# Fitting a minibinder to a SocA family protein

A phenylalanine, set in a loop between a proline and a glycine, is the most distinctive residue of this site on the target, a SocA family protein from a Bacteroidales bacterium. Tyrosines, histidines and charged side chains make up much of the surrounding surface.

Target sequence: MKKEELEKLKAVLLYIIQHSKQDRRDVYSIVKTAYYAQQDHFVYRALPLFKDKIAALPFGPVPSAMYDILKMARVDASVSVYQQNQAMKDVALSIGFENERFYAKESADLDRLSVSDIESLNAAIEKVSCMNFDEIVADTHSQEWHRAYSSPGRHYMSDANIAREAGADESIVSYLQDSLDFLEALN

The starting design is a helical minibinder of 68 residues: MKEEDVKFLISKLKEKFGERLKNGKLDSIFLFEMSDYVQEIAKKNKIEFSDDYEEEEIIFAFVKEVSK

Computed backbone of the complex, before any changes:
């Protein structure tokens, strides 16, 4: 992951932690909020909010790098499991963990978040605030989740399919796929 | 992961969390506790996870056993 992409992911993560209700700052609520925000942004802007691979875990979709960062933030940075990626470890050091809840040690860099980014983040935060664990699991065990979960290997969900099943028409899905291909080609 | 190690980890989850899960509701904090415990037990018994999918699948199998 490029440095700029990680800094954007950091801004997204800190924003979610800072703006979520206290009882929604556990690991599950944070990763599902990020998932819903990404899905919303795919549908309404035909662009990703942040760069991460969405894994179909047994309890629903999870942004993989974000989940790893949150697990690093809970464990002392000197633990060998987290020593292989200093950039992700640095992001984790901006996050604290107390009483089974995460908190932000610094403010989200709002210069990295567009108006449309914040709109998707706020919509997702509100959505998760109105749902319990069982409702989120049921809602996110979607058709694309089932396809990915049943696939051999890493169980990664398709961004295009995530958008499609959320109500994006084929013109939006096509635009999103072109945008993802263009962004990949610039690298 | 060997089938015997999967069964062992599930048995440890049942021993530690079985009554709590049977008498309560699963939530995200409970999942986090299960993840911590199963990783601790695996480490003590020199059982390695290939990735987070493998670990969470064991927890999911445990939850399904207790639920039905």
């Amino acid at each position: 992951m490029k440095k700029e992409e990680l800094e954007k992911l950091k801004a997204v993560l800190l924003y979610i932690i800072q703006h979520s209700k206290q009882d929604r700052r556990d690991v599950y609520s944070i990763v599902k909020t990020a998932y819903y925000a990404q899905q919303d942004h795919f549908v309404y802007r035909a662009l990703p909010l942040f760069k991460d691979k969405i894994a179909a875990l047994p309890f629903g979709p999870v942004p993989s790098a974000m989940y790893d960062i949150l697990k690093m933030a809970r464990v002392d940075a000197s633990v060998s499991v987290y020593q292989q990626n200093q950039a992700m470890k640095d992001v984790a050091l901006s996050i604290g963990f107390e009483n089974e809840r995460f908190y932000a040690k610094e403010s989200a860099d709002l210069d990295r978040l567009s108006v449309s980014d914040i709109e998707s983040l706020n919509a997702a935060i509100e959505k998760v605030s109105c749902m319990n664990f069982d409702e989120i699991v049921a809602d996110t065990h979607s058709q694309e989740w089932h396809r990915a979960y049943s696939s051999p290997g890493r169980h990664y969900m398709s961004d295009a399919n995530i958008a499609r099943e959320a109500g994006a028409d084929e013109s939006i899905v096509s635009y999103l796929q072109d945008s993802l291909d263009f962004l990949e080609a610039l690298n | 992961m060997k089938e015997e190690d999967v069964k062992f980890l599930i048995s440890k989850l049942k021993e530690k969390f079985g009554e709590r899960l049977k008498n309560g509701k699963l939530d995200s904090i409970f999942l986090f506790e299960m993840s911590d415990y199963v990783q601790e037990i695996a480490k003590k018994n020199k059982i390695e996870f290939s990735d987070d999918y493998e670990e969470e699948e064991i927890i999911f199998a445990f939850v399904k056993e207790v639920s039905k």

All structures and binding effects described here are computed, and it would take experiments to confirm them. Each design is made from the current lead, the best design so far, and compared with it. At first that is the starting design, which the model cannot place on the target with confidence.

## The binder's second and third helices

The first design, F60W in binder helix 3, scores level with the current lead in the prediction. Tryptophan offers a broader ring than phenylalanine and adds a hydrogen bond donor. Neither version of the binder finds a reliable position on the target, however, so there is no evidence that the extra surface is used. F60 stays.

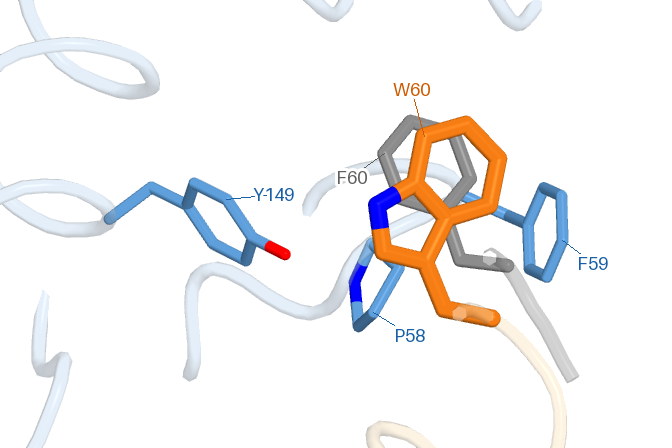
Binder edit F60W near target P58, F59 and Y149, with the old side chain gray, the new one orange and the target's residues blue. In every panel, a dashed line is a polar contact in that particular model; only those that persist from model to model count as bonds in the text.

Pairing D36E in helix 2 with E56V in helix 3 gives a predicted loss. One edit lengthens an acidic side chain, while the other replaces an acid with a small, branched hydrophobic residue that is less at home in a helix. There are no dependable contacts to explain the loss, and either edit could be responsible. Both are dropped.

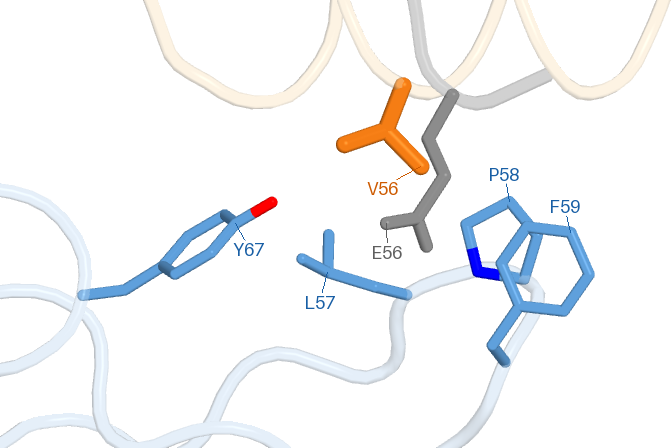
Binder edit E56V, with target L57, P58, F59 and Y67.

With I29R in helix 2 and E57K in helix 3, the modelled interaction is about as strong as before. The binder becomes more positive, trading a hydrophobic residue and an acid for long basic side chains. Its placement remains uncertain, so no salt bridge can be assigned to either, and neither is kept.

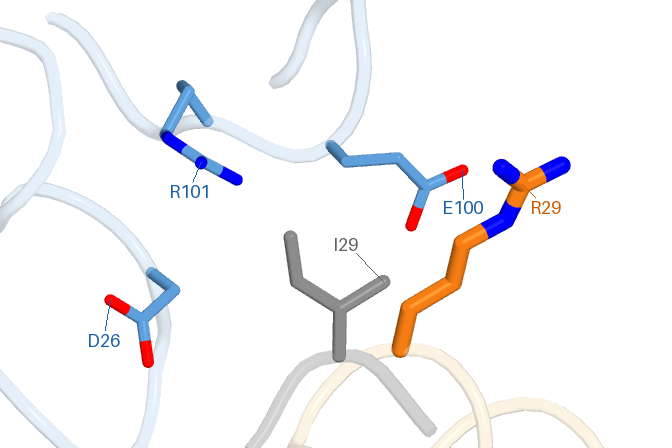
Binder edit I29R beside target D26, E100 and R101.

Y53I and E56W, both in helix 3, together tie with the current lead in the prediction. This design does show defined contacts. Binder I53 rests against target L57, R154 and H155, while binder W56 lies against target L57, P58 and Y67 and hydrogen bonds to that tyrosine. Nonpolar side chains look well matched to a leucine and proline surface, but plausible contacts bring no predicted gain here, and the pair is set aside.

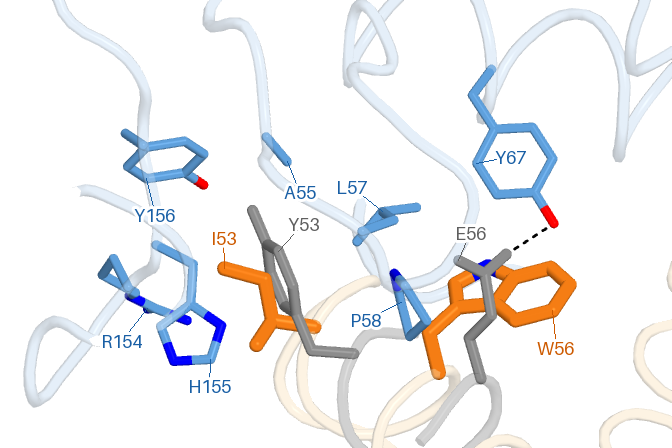
Binder edits Y53I and E56W among target residues including L57, P58, Y67, R154 and H155.

D51Y, in the binder loop leading into helix 3, leaves predicted binding essentially unchanged. A short acid gives way to a large aromatic ring, but the binder still lacks a settled position and the ring has no identifiable partner. D51 is retained.

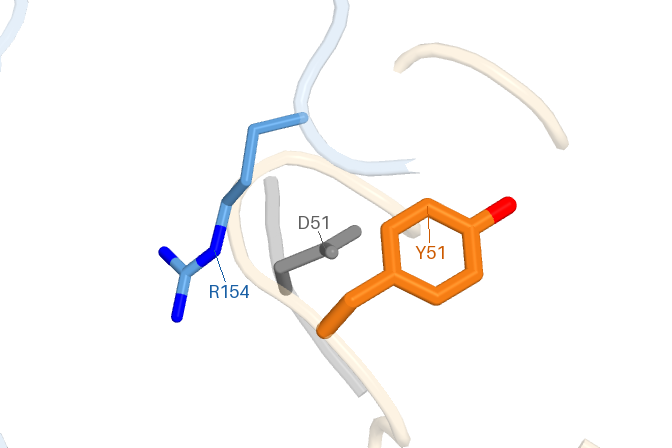
Binder edit D51Y, with target R154.

The design combining L31M and F32W in helix 2 is about as likely to bind as the current lead, by the model. Both positions stay hydrophobic, with more flexibility at 31 and a larger ring at 32. Reshaping this patch does not resolve how the binder sits on the target, so neither edit goes forward.

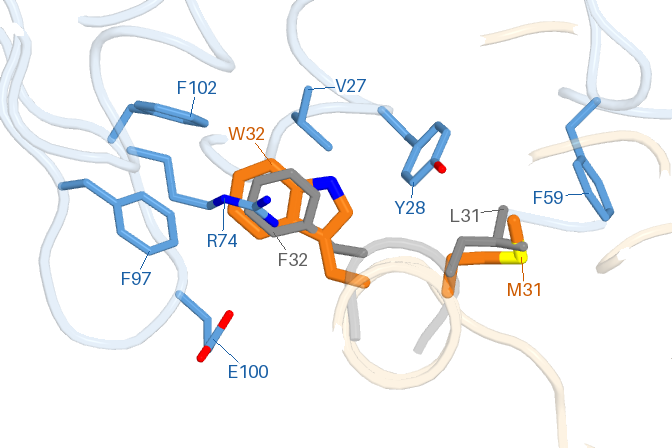
Binder edits L31M and F32W, with target residues including V27, Y28, F59 and R74.

Back in helix 3, Y53L with E56Y comes out behind in the prediction. As in the Y53I and E56W design, position 53 becomes aliphatic and position 56 aromatic, yet this time no trustworthy pose emerges. Broadly similar substitutions can evidently fare differently, though the contacts do not say why or which edit is at fault. The current lead stands.

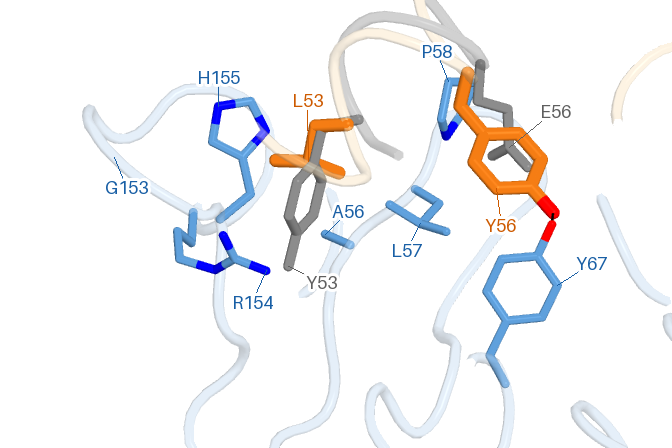
Binder edits Y53L and E56Y near target L57, P58, Y67 and H155.

E57N produces no appreciable predicted gain or loss. Asparagine keeps this helix 3 position polar while shortening the side chain and removing its charge. With the binder poorly located both before and after, the result says little about what the glutamate could do in a formed interface. E57 remains.

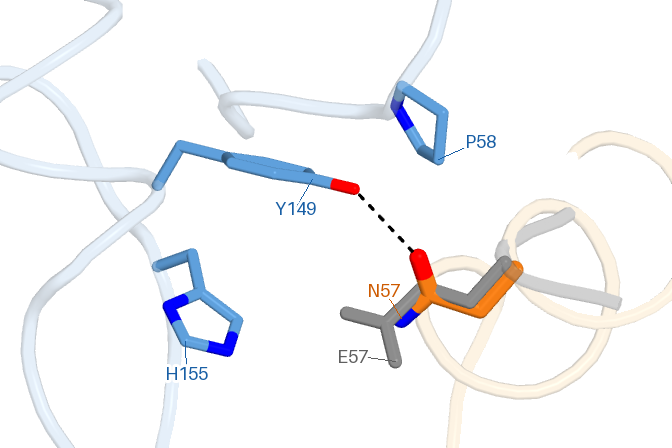
Binder edit E57N alongside target P58, Y149 and H155.

## The first turns of the binder's helices

I29N, near the start of helix 2, scores about the same as the current lead in the model. The isoleucine has no reliable contacts, whereas the asparagine forms a hydrogen bond to target E100. An amide is a natural donor to a carboxylate, but such a bond may do little more than replace bonds to water. The edit is not adopted.

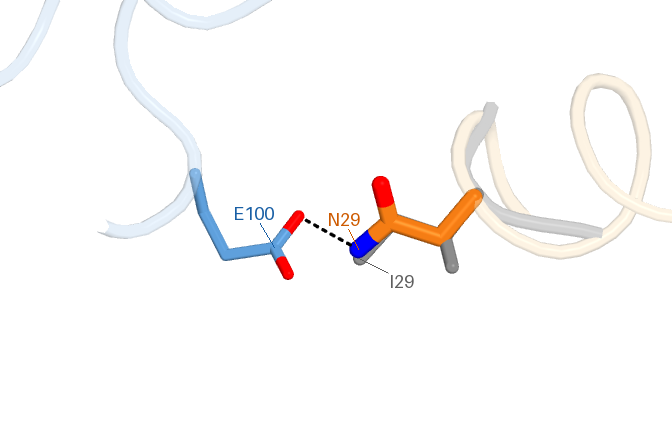
Binder edit I29N with target E100, the old binder laid onto the new pose.

I29R on its own makes little difference to the modelled interaction. Arginine could in principle pair with an acid on the target, but no convincing pose supports that. Since the earlier combination with E57K is also neutral, there is no sign that the lysine hides a benefit from the arginine. I29 stays.

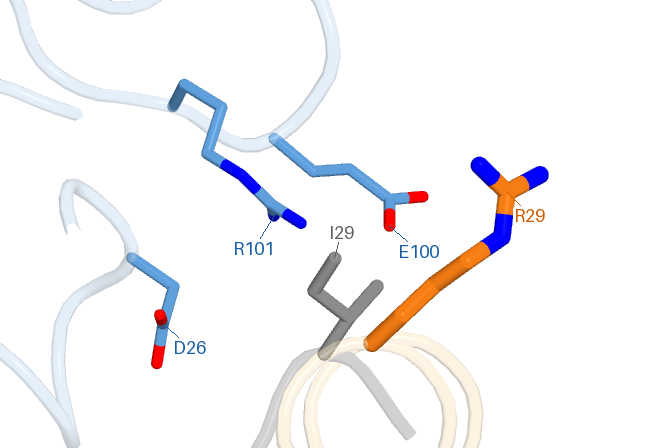
Binder edit I29R, with target D26, E100 and R101.

D52P, at the start of helix 3, comes out even in the prediction. The aspartate has no dependable partners in the current lead, while the proline just grazes target Y67, D68 and K71. Proline is often tolerated in the first turn of a helix, and these contacts may simply be too light to matter. The aspartate is kept.

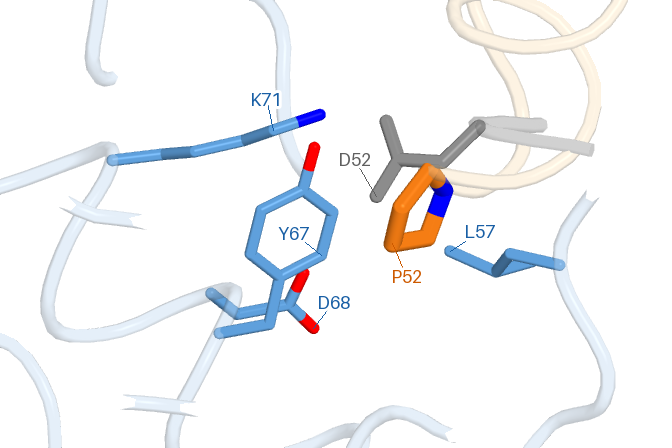
Binder edit D52P near target L57, Y67, D68 and K71.

## Along the binder's helical faces

The modelled interaction gets weaker when F32Y in helix 2 is combined with E56K in helix 3. The first edit adds a hydroxyl to a nonpolar ring and the second reverses a charge. The pose is too uncertain to supply an explanation. Replacing binder E56 again accompanies a loss, but F32Y could also contribute, and both edits are discarded.

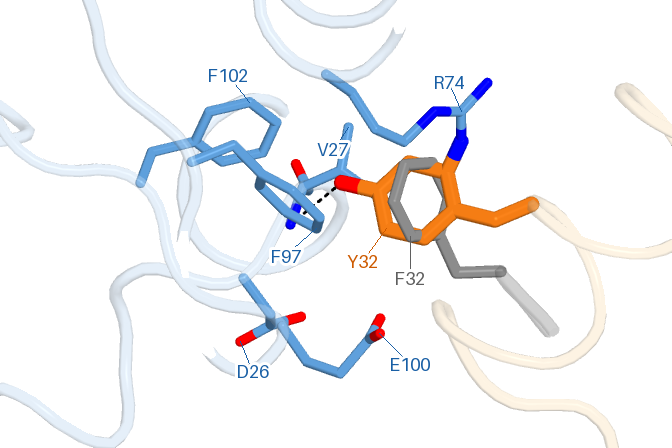
Binder edit F32Y, with target residues including V27, R74, F97 and F102.

I29A neither raises nor lowers predicted binding appreciably. Alanine trims this helix 2 side chain to a methyl group, and the binder remains without a clear placement. Small, polar and basic replacements all fare like isoleucine, which suggests that position 29 is not what limits the starting design. The edit is left out.

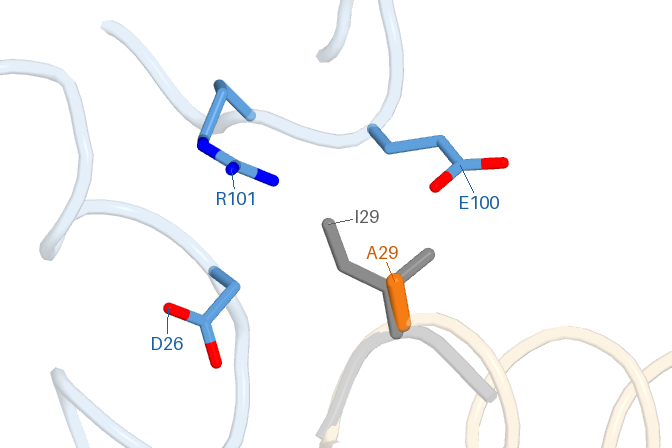
Binder edit I29A beside target D26, E100 and R101.

V63I, late in helix 3, is on a par with the current lead in the prediction. It adds one carbon to a branched hydrophobic side chain. That can help where a small gap needs filling, but neither design is positioned firmly enough to reveal one. V63 is retained.

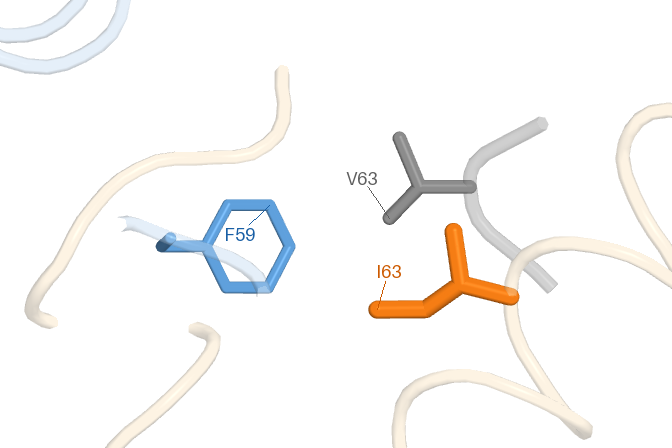
Binder edit V63I, with target F59.

## The target's aromatic surfaces

S28G, at the start of binder helix 2, brings a large predicted gain. With serine the binder has no reliable placement. With glycine it takes up a defined position, in which G28 only brushes target D26, Y28 and F133.

Such light contact is unlikely to account for the gain directly. One reasonable inference is that removing the side chain lets the helix approach the target's aromatic rings, so that neighboring binder residues can pack. Glycine may also permit a backbone shape that serine disfavors. The mechanism is uncertain, but the edit is made alone and earns the credit. This design becomes the current lead.

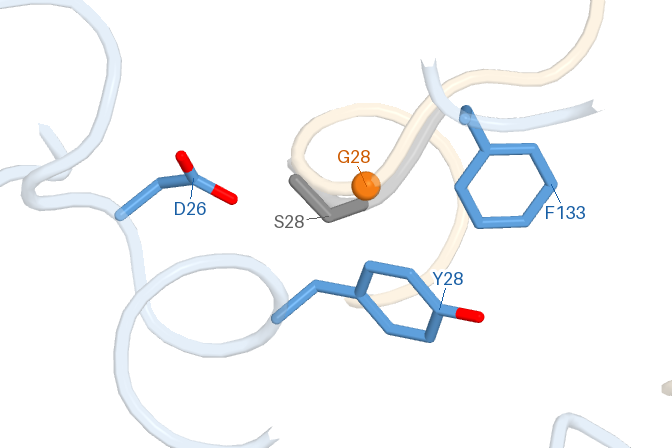
Binder edit S28G near target D26, Y28 and F133.

Adding S35I in helix 2 and Y53F in helix 3 gives a design that is more likely to bind than the current lead, by the model. Binder S35 has no consistent target contact, and I35 makes glancing contact with target Y67. Binder F53 sits against target L57, P58, Y149 and H155, just as the tyrosine does. Elsewhere, binder E56 gains a hydrogen bond to target Y67, while giving up its packing against L57 and its hydrogen bond to the backbone of F59. Binder L26 also loses its packing against target F59.

Both edits remove a hydroxyl, which may lower the cost of shedding water against largely nonpolar surfaces. Neither is tested alone, so the gain belongs to the pair. Both are carried forward with S28G.

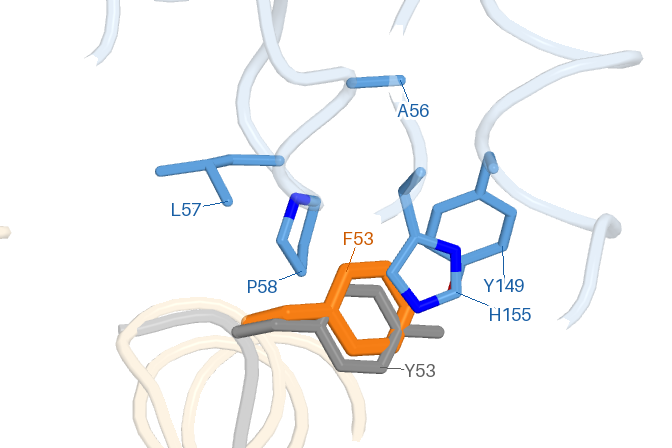
Binder edit Y53F among target A56, L57, P58, Y149 and H155.

## The whole interface

The best design overall carries S28G, S35I and Y53F. It scores far above the starting design in the prediction, and its interface is modelled with confidence.

Final sequence: MKEEDVKFLISKLKEKFGERLKNGKLDGIFLFEMIDYVQEIAKKNKIEFSDDFEEEEIIFAFVKEVSK

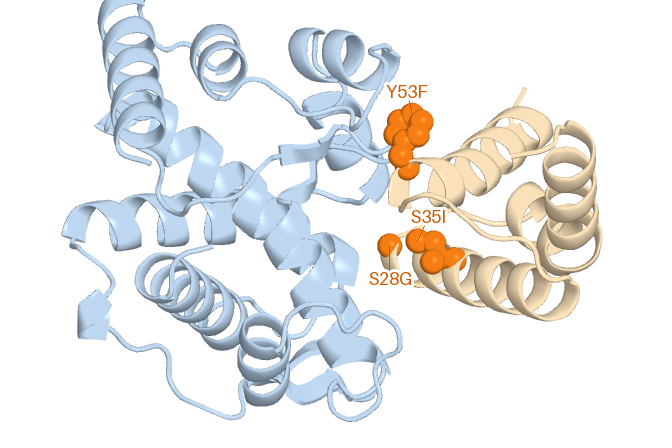
The whole final complex, with the target pale blue, the binder pale orange and the side chains that differ from the start as orange spheres.

The predictions favor a binder that covers the target's L57, P58 and F59 loop with hydrophobic side chains. Binder L31, I59 and F60 gather around target F59, and F60 also reaches target P58, H141 and Y149. The ring of binder F53 covers target L57, P58, Y149 and H155. On helix 2, binder L31 also meets target Y28 and F133, and binder F32 lies against target V27, Y28, Y67 and R74. Binder L26 adds packing on target F133, and binder I29 on target D26 and E100.

Acidic binder residues supply the polar links. D36 forms a salt bridge with target R74, and D52 forms one with target K71, although it also sits near the like charge of target D68. Binder E56 and E57 both rest on target P58 and hydrogen bond to target Y67 and Y149, respectively. These roles are read from the final model rather than established one edit at a time.

The clearest predicted preference is for glycine at binder position 28, followed by isoleucine at 35 and phenylalanine at 53 as a pair. Restoring serine at 28 is the main thing to avoid. Replacing E56 also calls for caution: every predicted loss includes such an edit, although always with a second change, and the design with E56W is neutral. Edits that make no difference in a poorly placed binder may still matter in a well-seated one. The predictions therefore favor keeping G28, hydrophobic residues at 31, 35 and 59, aromatic rings at 32, 53 and 60, and acids at 36, 52, 56 and 57.